# Changing a nanobody against a Paenibacillus diadenosine tetraphosphate hydrolase

Target, diadenosine tetraphosphate hydrolase from Paenibacillus: MNCKICELHKIQPQAIIQSTEFWIIRNTSSALLPGYCILEPRRHVTTWSDLTSKEIIEMGTLIQEIESRLKFEHHAEKVYVVTISEVVSHLHLHLIPRATGMQLRGLHLIEKAITSN

Starting nanobody, numbered sequentially along the chain: QVQLQESGGGLVQAGGSLRLSCAASGRTSSIKAMGWFRQAPGKEREFVATISWRVGLTYYTDSVKGRFTISRDNAKNTVYLQMNSLKPDDTAVYYCAAGTRKYFVGPDESLYDYWGQGTQVTVSS

Predicted complex (target, then binder):
């Protein structure tokens, strides 16, 4: 069975902002939400319980460092971290920056961000 | 508590390449990020590139994207800056910097607690 995310990692490396030993950070190129990126394990993992200890530890560090970058580079006041993975089962985390002063926020912003990608 | 030693600077023709190295010693277990800043004569020191120590997340100033690559060797406590397609505007003293606070990664000088003495890079036309 082909996984859209696994395929993207092989075919479209230009969309990858960065990668680490266990994770890929992929650019959404959202004009509405500069800096909005998606954090995806390199391994085809579909559930939280299947992540290794090393993958989980690296994930936490990455979220912290990406949040710092988004706050500094894109003026994020909040960074939402959202995992659904209903349509594409490969686990992925949306990192959604809500900029200082932005009126659209919370669940309404999350819905718009995810449905626009 | 952390000492930084740069090397690899020098004189190079425009279009050429140089590789800078910065070795850290002392209490290196406290390092959370390392990077490079530069200062041209008569100008303020400016950010070039940083790399996070645990996961390797990188950040570059726009003027060097696609030409410079930062990398690290955690075993040697060393950060590298591969500089390709050098231009006369890249002429500067390049300073290595290290940060010890893990939640600060980026171009702000205040994120970096320790600094090297600098290495001169001169790009002739």
């Amino acid at each position: 069975m082909n996984c859209k995310i696994c395929e993207l990692h092989k075919i479209q490396p230009q969309a990858i902002i960065q990668s680490t030993e266990f994770w890929i950070i992929r650019n959404t190129s959202s004009a509405l939400l500069p800096g909005y990126c998606i954090l995806e394990p390199r391994r085809h993992v579909t559930t939280w319980s299947d992540l290794t200890s090393k993958e989980i530890i690296e994930m936490g560090t990455l979220i912290q460092e990406i949040e710092s970058r988004l706050k500094f580079e894109h003026h994020a006041e909040k960074v939402y971290v959202v995992t659904i993975s209903e349509v594409v089962s490969h686990l992925h985390l949306h990192l959604i920056p809500r900029a200082t002063g932005m009126q659209l926020r919370g669940l309404h912003l999350i819905e718009k961000a995810i449905t626009s990608n | 508590q952390v000492q930084l030693q740069e090397s690899g600077g020098g004189l190079v023709q425009a279009g050429g390449s140089l590789r800078l190295s910065c070795a850290a010693s002392g209490r290196t277990s406290s390092i959370k990020a390392m990077g490079w800043f530069r200062q041209a004569p008569g100008k303020e020191r400016e950010f070039v590139a940083t790399i996070s120590w645990r996961v390797g997340l990188t950040y570059y100033t726009d003027s060097v994207k696609g030409r410079f690559t930062i990398s690290r060797d955690n075993a040697k406590n060393t950060v590298y800056l591969q500089m390709n397609s050098l231009k006369p505007d890249d002429t500067a003293v390049y300073y290595c910097a290290a940060g010890t606070r893990k939640y600060f990664v980026g171009p702000d000088e205040s994120l970096y607690d320790y600094w090297g003495q600098g290495t001169q890079v001169t790009v002739s036309s």

All structures and binding effects described here were predicted by computation, and none was measured.

## Variant 1

Y103N/V105L left predicted binding essentially unchanged. In CDR3, Tyr103 had rested against target Gln64, whereas the smaller Asn hydrogen-bonded to it and touched target Glu65. Leu105 lost the faint contact Val had made with target Ser68. The starting design remained the reference.

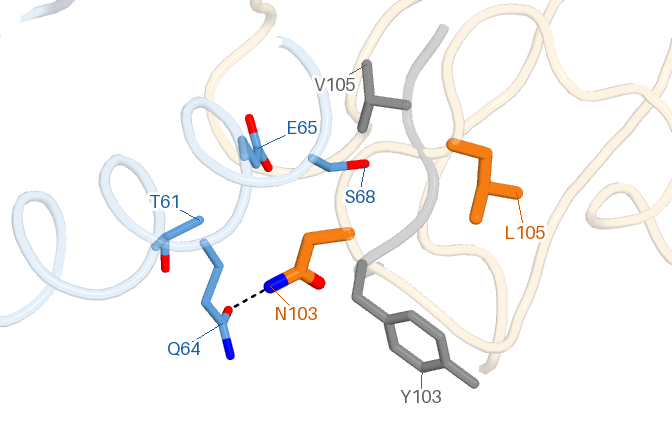
Y103N/V105L near target Thr61, Gln64, Glu65 and Ser68, with old side chains in gray, new ones in orange and target residues in blue. Throughout, dashed lines are the polar contacts of just the one model drawn; the discussion ignores those that don't recur across predictions.

## Variant 2

With K32N/Y103N/F104P/G106S, the modelled interaction got stronger, and this became the reference. The new side chains made little contact: Asn32 in CDR1 grazed target Glu65, Pro104 brushed target Ser68 as Phe had, Ser106 grazed target Phe72, and Asn103 had no steady partner.

In CDR2, however, Arg54 gained a salt bridge to target Glu65 and Leu57 reached target Ile25, although Tyr59 left target Glu73. Proline restricts the backbone and may have helped shape CDR3, but no single change can take the credit.

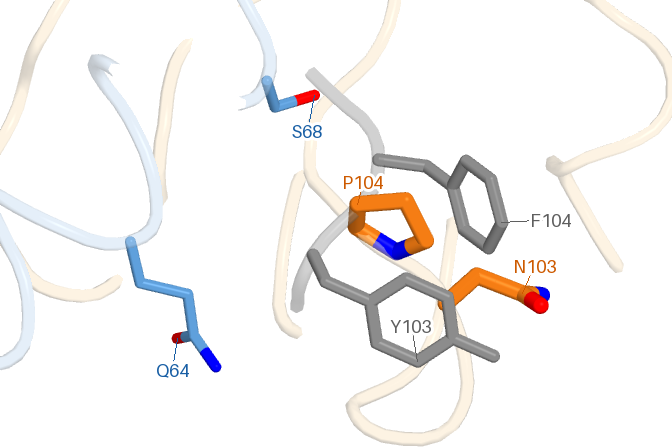
F104P and Y103N beside target Gln64 and Ser68.

## Variant 3

R54Y/Y59I/S106P/L111Q was predicted to weaken binding sharply, and no reliable complex emerged. Binder Arg54 had lain against target Thr61, hydrogen-bonded to Gln64 and paired with Glu65, a salt bridge that Tyr cannot form. Ile59 removed the ring that met target Arg69. These seem likelier causes than the CDR3 changes, since Ser106 had only grazed the target and Leu111 had no steady contact.

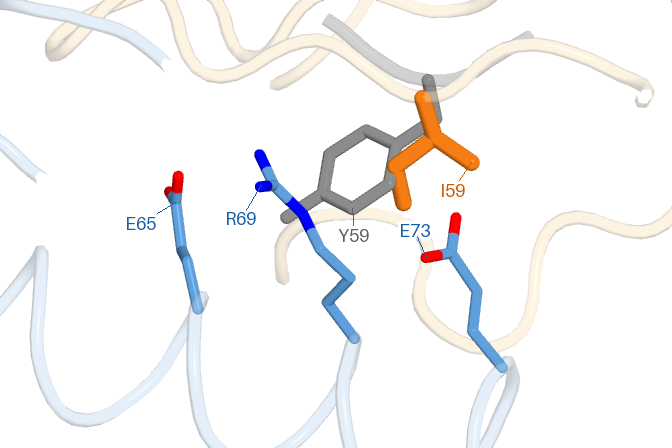
Y59I with target Glu65, Arg69 and Glu73.

## Variant 4

Predicted binding was improved by D108R/L111D, which became the reference. Binder Asp108 had only skimmed target Phe72, while Arg packed against it, and Asp111 added a light touch there. Arginine's long chain and flat, positive tip suit an aromatic ring, a plausible reason for the gain, though the two changes were not separated.

CDR2 shifted too. Ser52 and Val55 settled against target Glu65, and a backbone hydrogen bond to target Gln18 passed from Thr58 to Gly56. The Arg54 salt bridge and the Leu57 contact with target Ile25 were lost.

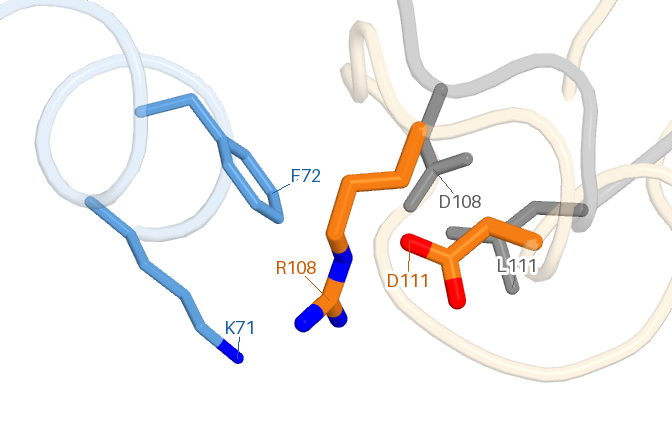
D108R/L111D beside target Lys71 and Phe72.

## Variant 5

R54G/V55I/Y59R/S106D was expected to hurt badly, with no dependable binding arrangement found. Gly54 removed the side chain that hydrogen-bonded to target Thr61, and Ile55 added bulk where Val met target Thr61, Leu62 and Glu65. Binder Tyr59 had spanned target Arg69, Phe72 and Glu73, so Arg there risked repulsion from Arg69. Asp106 put a negative charge beside target Phe72. Any of these could have contributed.

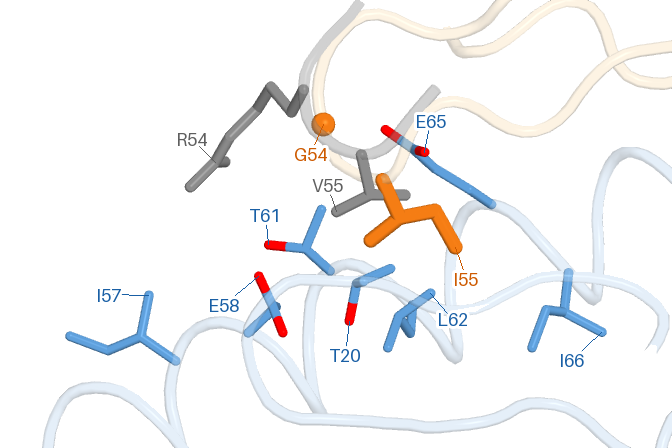
V55I and R54G, overlaid on the reference pose, near target Thr61, Leu62 and Glu65.

## Variant 6

N103Y/P104F restored two starting residues, and the modelled interaction got much weaker. In the reference, binder Asn103 hydrogen-bonded to target Lys71 and lay against Phe72, but Tyr sat at target Gln64 instead. Phe104 kept proline's contacts with target Glu65 and Ser68. In CDR2, Ser52 and Val55 lost their packing on target Glu65. This pair of bulky rings apparently fitted the evolved interface poorly.

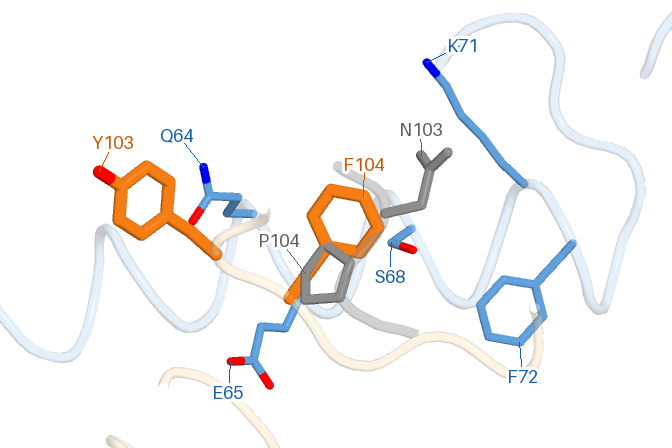
P104F and N103Y with target Gln64, Glu65, Ser68, Lys71 and Phe72.

## Variant 7

For G56S/Y59L/N103D/P104A, predicted binding was greatly reduced. Binder Ser56 retained the backbone bond to target Gln18, but Leu59, shorter than Tyr, no longer reached target Arg69. Asp103 gave up target Lys71 and Phe72 and only brushed Gln64 and Glu65, an unpromising neighbor for another acid. Ala104 moved from target Ser68 toward Gln64. New bonds to target Glu65 from Arg54 and the Val105 backbone evidently did not compensate.

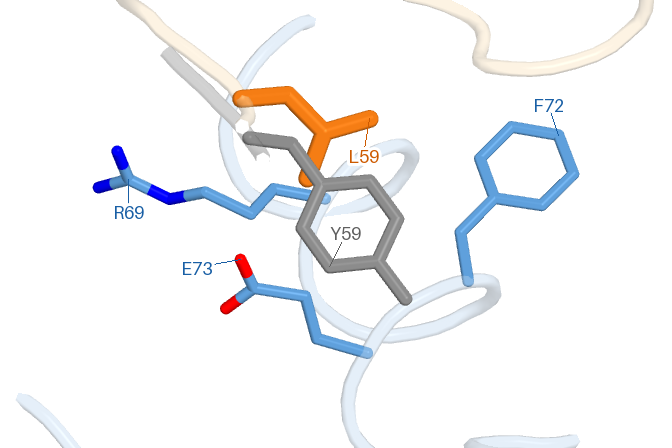
Y59L facing target Arg69, Phe72 and Glu73.

## Variant 8

S29F/N103Y/P104M/V105L was predicted to weaken binding severely. Position 29 in CDR1 had no steady contact before or after. Binder Tyr103 again traded target Lys71 and Phe72 for Gln64, and Met104 only grazed target Glu65. Leu105 kept the backbone hydrogen bond to target Ser68 but lost valine's packing against Glu65, Ser68 and Arg69. The larger side chains thus left CDR3 with less hold on the target helix.

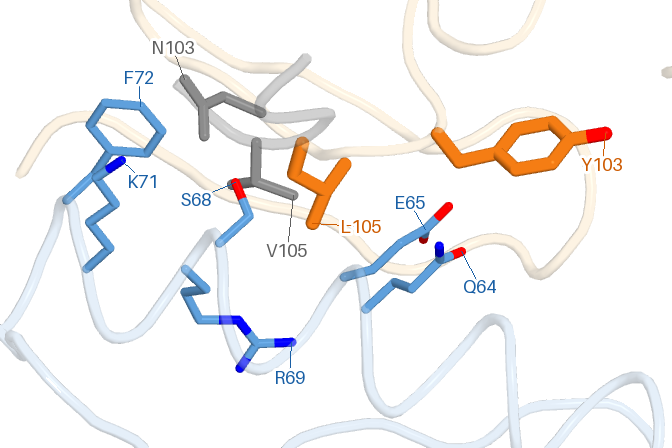
V105L and N103Y along target Gln64, Glu65, Ser68, Arg69, Lys71 and Phe72.

## Variant 9

The modelled interaction got weaker with V55L/N103Y/S106G/R108D. Binder Leu55 extended valine's contacts to target Thr20 and Glu58, and Tyr103 lay across target Thr61, Gln64 and Glu65, hydrogen-bonding to the last. But positions 103, 106 and 108 all let go of target Phe72, and framework Lys65 approached the like charge of target Arg69. Extra contact on one side seemingly could not replace the cover over Phe72.

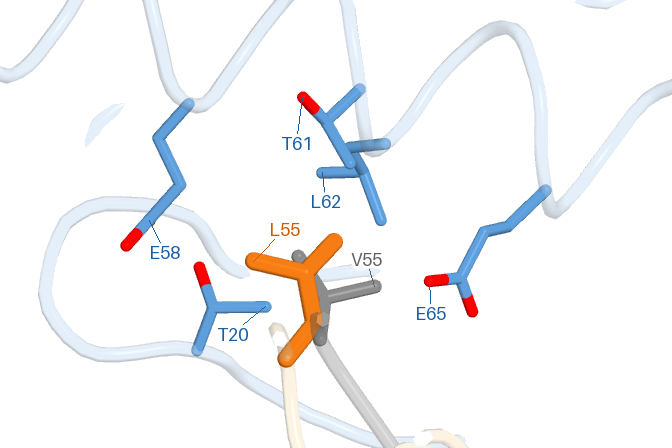
V55L among target Thr20, Glu58, Thr61, Leu62 and Glu65.

## Variant 10

S52D/L57V/T58G/Y59K reduced predicted binding drastically and gave no credible complex. Binder Ser52 had hydrogen-bonded to target Glu65, which Asp would tend to repel. Val57 shortened a side chain that had touched target Gln18, Glu65, Ile66 and Arg69. Gly58 may have loosened the backbone bonded to Arg69, while Lys59 replaced a ring with a positive charge beside that same target residue.

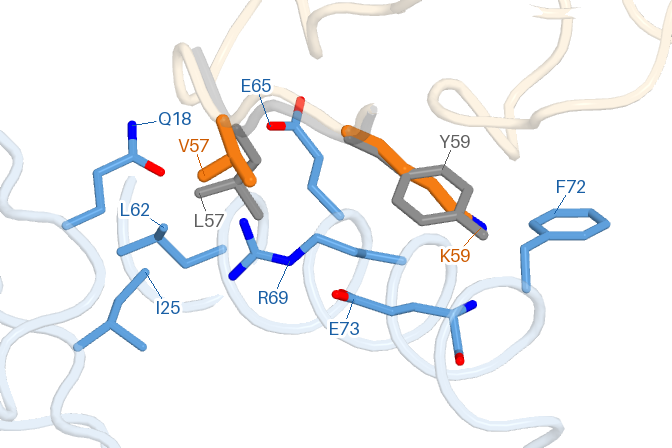
L57V and Y59K, overlaid on the reference pose, near target Gln18, Glu65, Arg69, Phe72 and Glu73.

## Variant 11

Predicted binding was about the same with W53L/P104G, so the reference stayed. Binder Trp53 had only brushed target Glu65, and Leu made no steady contact. Gly104 lost most of proline's packing against target Glu65 and Ser68. The return of the Arg54 salt bridge and new Thr58 hydrogen bonds to target Gln18 may have offset the losses. Neither the tryptophan nor the proline appeared essential.

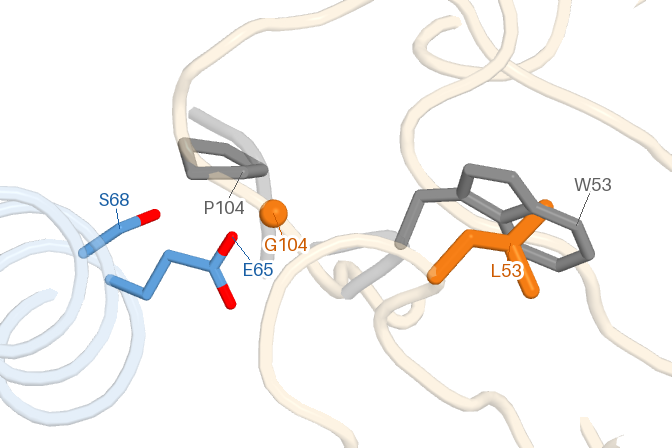
P104G and W53L near target Glu65 and Ser68.

## Variant 12

S52Y/G56S/V105F/R108L was expected to hurt greatly, and the nanobody could not be placed with confidence. Binder Ser52 had sat against target Glu65, and Val105 against Glu65, Ser68 and Arg69, so aromatic rings may have crowded both sites. Ser56 added a side chain where the backbone bonded to target Gln18, and Leu108 removed the arginine lying on target Phe72.

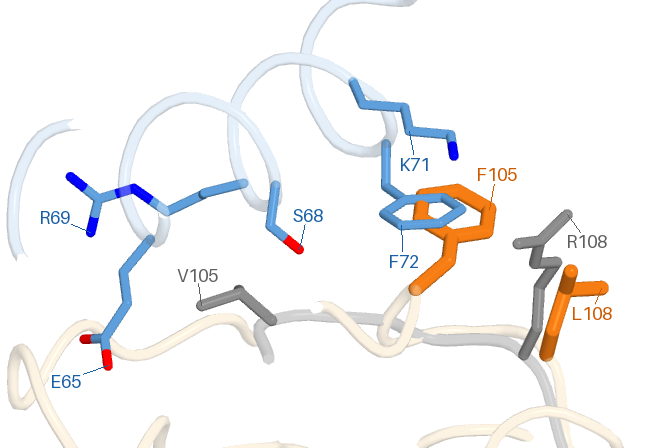
V105F and R108L, overlaid on the reference pose, near target Glu65, Ser68, Arg69, Lys71 and Phe72.

## Variant 13

G56L/P107I made the modelled interaction far weaker, leaving no trustworthy pose. Binder Gly56 had offered its backbone to target Gln18, and glycine permits turns that leucine resists. Pro107 had packed against target Phe72. Ile is also hydrophobic but lacks proline's backbone-locking ring, so loop shape may have suffered in either CDR.

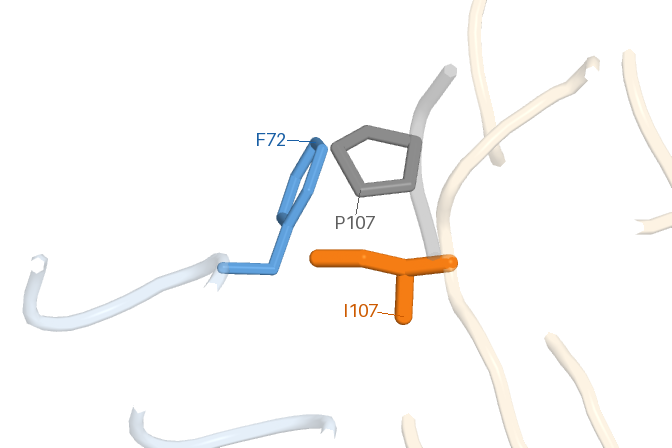
P107I beside target Phe72.

## Variant 14

With G56K/L57G/P107T/R108F, predicted binding was steeply reduced and no convincing complex formed. In CDR2, Lys56 replaced the glycine next to target Gln18, and Gly57 removed leucine's broad packing. In CDR3, Thr107 and Phe108 replaced neighboring residues that both rested on target Phe72. With both ends of the interface altered, the cause could not be assigned.

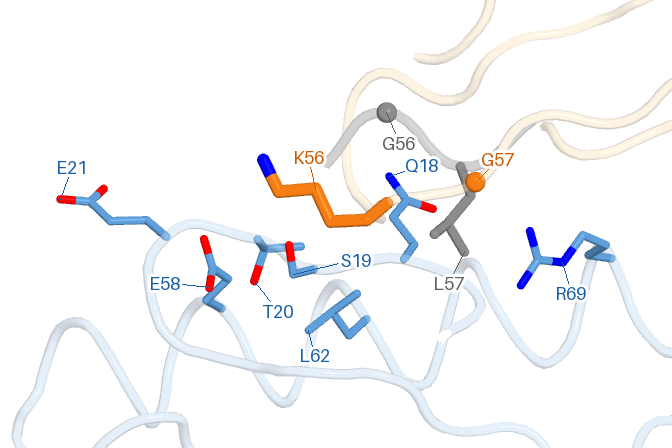
L57G and G56K, overlaid on the reference pose, near target Gln18, Thr20, Leu62 and Arg69.

## Variant 15

R54S/Y59F/P104K/V105M was predicted to weaken binding substantially. Binder Ser54 only grazed target Thr61, where Arg had hydrogen-bonded. Phe59 kept target Phe72 and Glu73 but lost Arg69, hinting that tyrosine's hydroxyl helped position the ring. Lys104 merely brushed target Gln64 and Glu65, despite the latter's opposite charge. Met105 added a backbone bond to target Glu65 but lost packing on Ser68 and Arg69, and Asn103 released target Lys71.

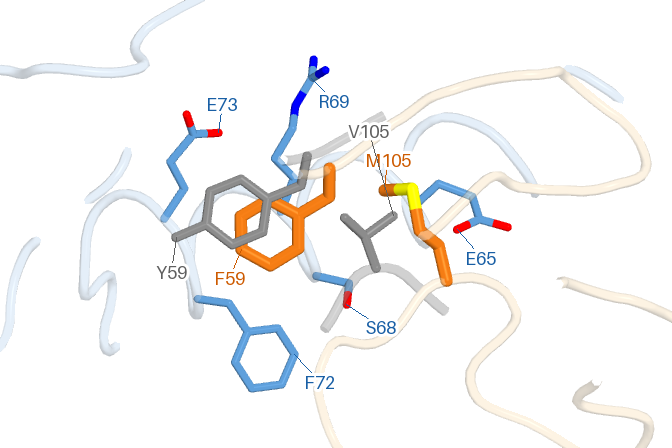
V105M and Y59F with target Glu65, Ser68, Arg69, Phe72 and Glu73.

## Variant 16

L57G/R108K was expected to hurt heavily, and again no reliable pose emerged. Lys108 preserved the charge beside target Phe72, though not arginine's flat tip. Gly57 stripped away the side chain that had bridged target Gln18 and the helix at Glu65, Ile66 and Arg69. That larger chemical change is the likelier cause, although it was not tested alone.

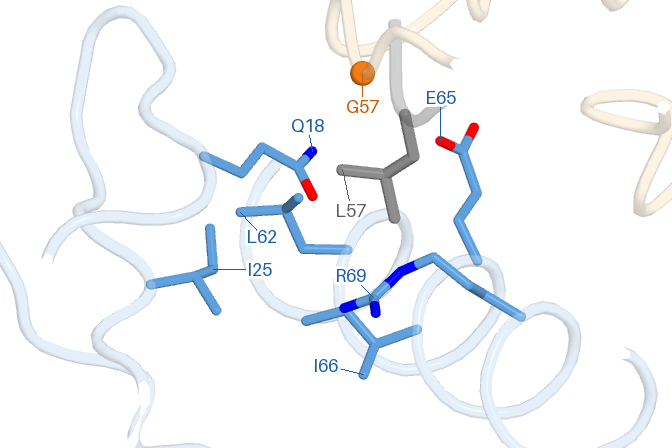
L57G among target Gln18, Ile25, Leu62, Glu65, Ile66 and Arg69.

## Variant 17

The modelled interaction got far weaker with L57I/N103I/S106N/R108N, which yielded no dependable complex. Binder Ile57 matched leucine's size but branches closer to the backbone, possibly a poorer fit between target Gln18 and Ile66. Ile103 could not supply asparagine's side-chain hydrogen bond to target Lys71, and Asn106 and Asn108 altered further contacts with target Phe72.

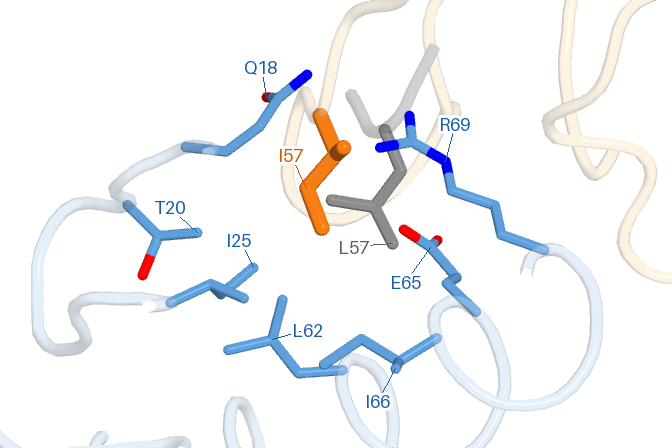
L57I among target Gln18, Ile25, Leu62, Glu65, Ile66 and Arg69.

## Variant 18

W53M/V55S/K102S/V105L was predicted to strengthen binding and became the reference. Binder Val55 had packed against target Thr61, Leu62 and Glu65, whereas Ser hydrogen-bonded to Glu65, a natural pairing of hydroxyl and carboxylate. Arg54 regained its salt bridge to that glutamate. Met53 had no steady contact, Ser102 grazed target Gln64, and Leu105 kept target Glu65 and the backbone bond to Ser68.

Binder Leu57 shifted from target Glu65 and Ile66 toward Ile25, and framework Asp62 came near the like charge of target Glu73. Better polar pairing around Glu65 plausibly explains the gain, though Ser55 was not isolated.

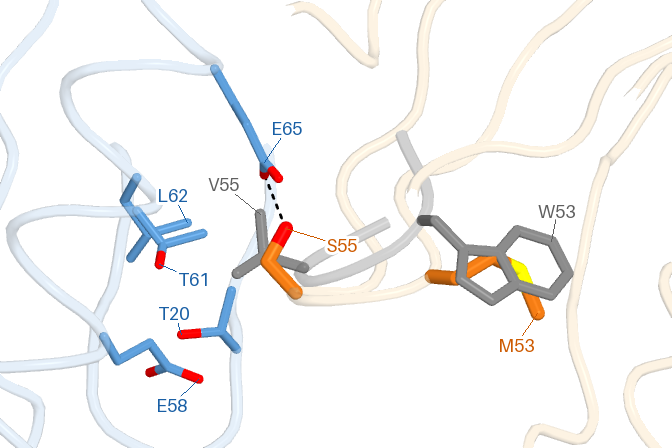
V55S and W53M near target Thr20, Glu58, Thr61, Leu62 and Glu65.

## The resulting design

Variant 18 was the best overall, combining its changes with those of variants 2 and 4. Its predicted binding was greatly improved over the start, with moderate confidence in the modelled interface.

Final sequence: QVQLQESGGGLVQAGGSLRLSCAASGRTSSINAMGWFRQAPGKEREFVATISMRSGLTYYTDSVKGRFTISRDNAKNTVYLQMNSLKPDDTAVYYCAAGTRSNPLSPRESDYDYWGQGTQVTVSS

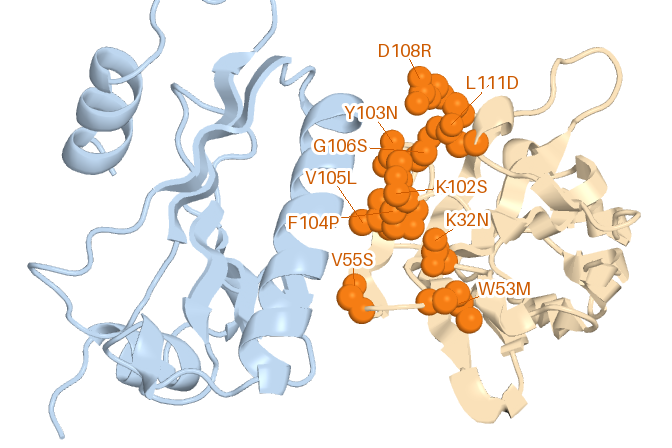
The final complex, with the target in pale blue, the binder in pale orange and side chains differing from the start as orange spheres.

## What this target wants

The predictions favored a binder that gripped the target helix from Thr61 to Glu73 and reached across to Gln18 and Ile25. Target Glu65 suited small hydroxyl donors and a positive partner, supplied by binder Ser52, Ser55 and Arg54. Gly56 offered its backbone to target Gln18, Leu57 provided hydrophobic packing on target Ile25 and Leu62, and Tyr59 spanned target Arg69, Phe72 and Glu73. Framework Lys65 also paired with target Glu73.

In CDR3, the predictions favored a compact, polar Asn103, which finally bonded to target Ser68, as did the backbone of Leu105. Ser106, Pro107 and Arg108 covered target Phe72. Binder positions 53 and 104 allowed some freedom.

The models argued against restoring rings at binder 103 and 104 together, uncovering target Phe72, and placing acids beside target Glu65 or positive charges beside Arg69. Every variant that replaced binder Ser52, Arg54, Gly56, Leu57, Tyr59 or Pro107 had much weaker predicted binding. Those changes always came with others, so these residues are best treated as a set worth preserving.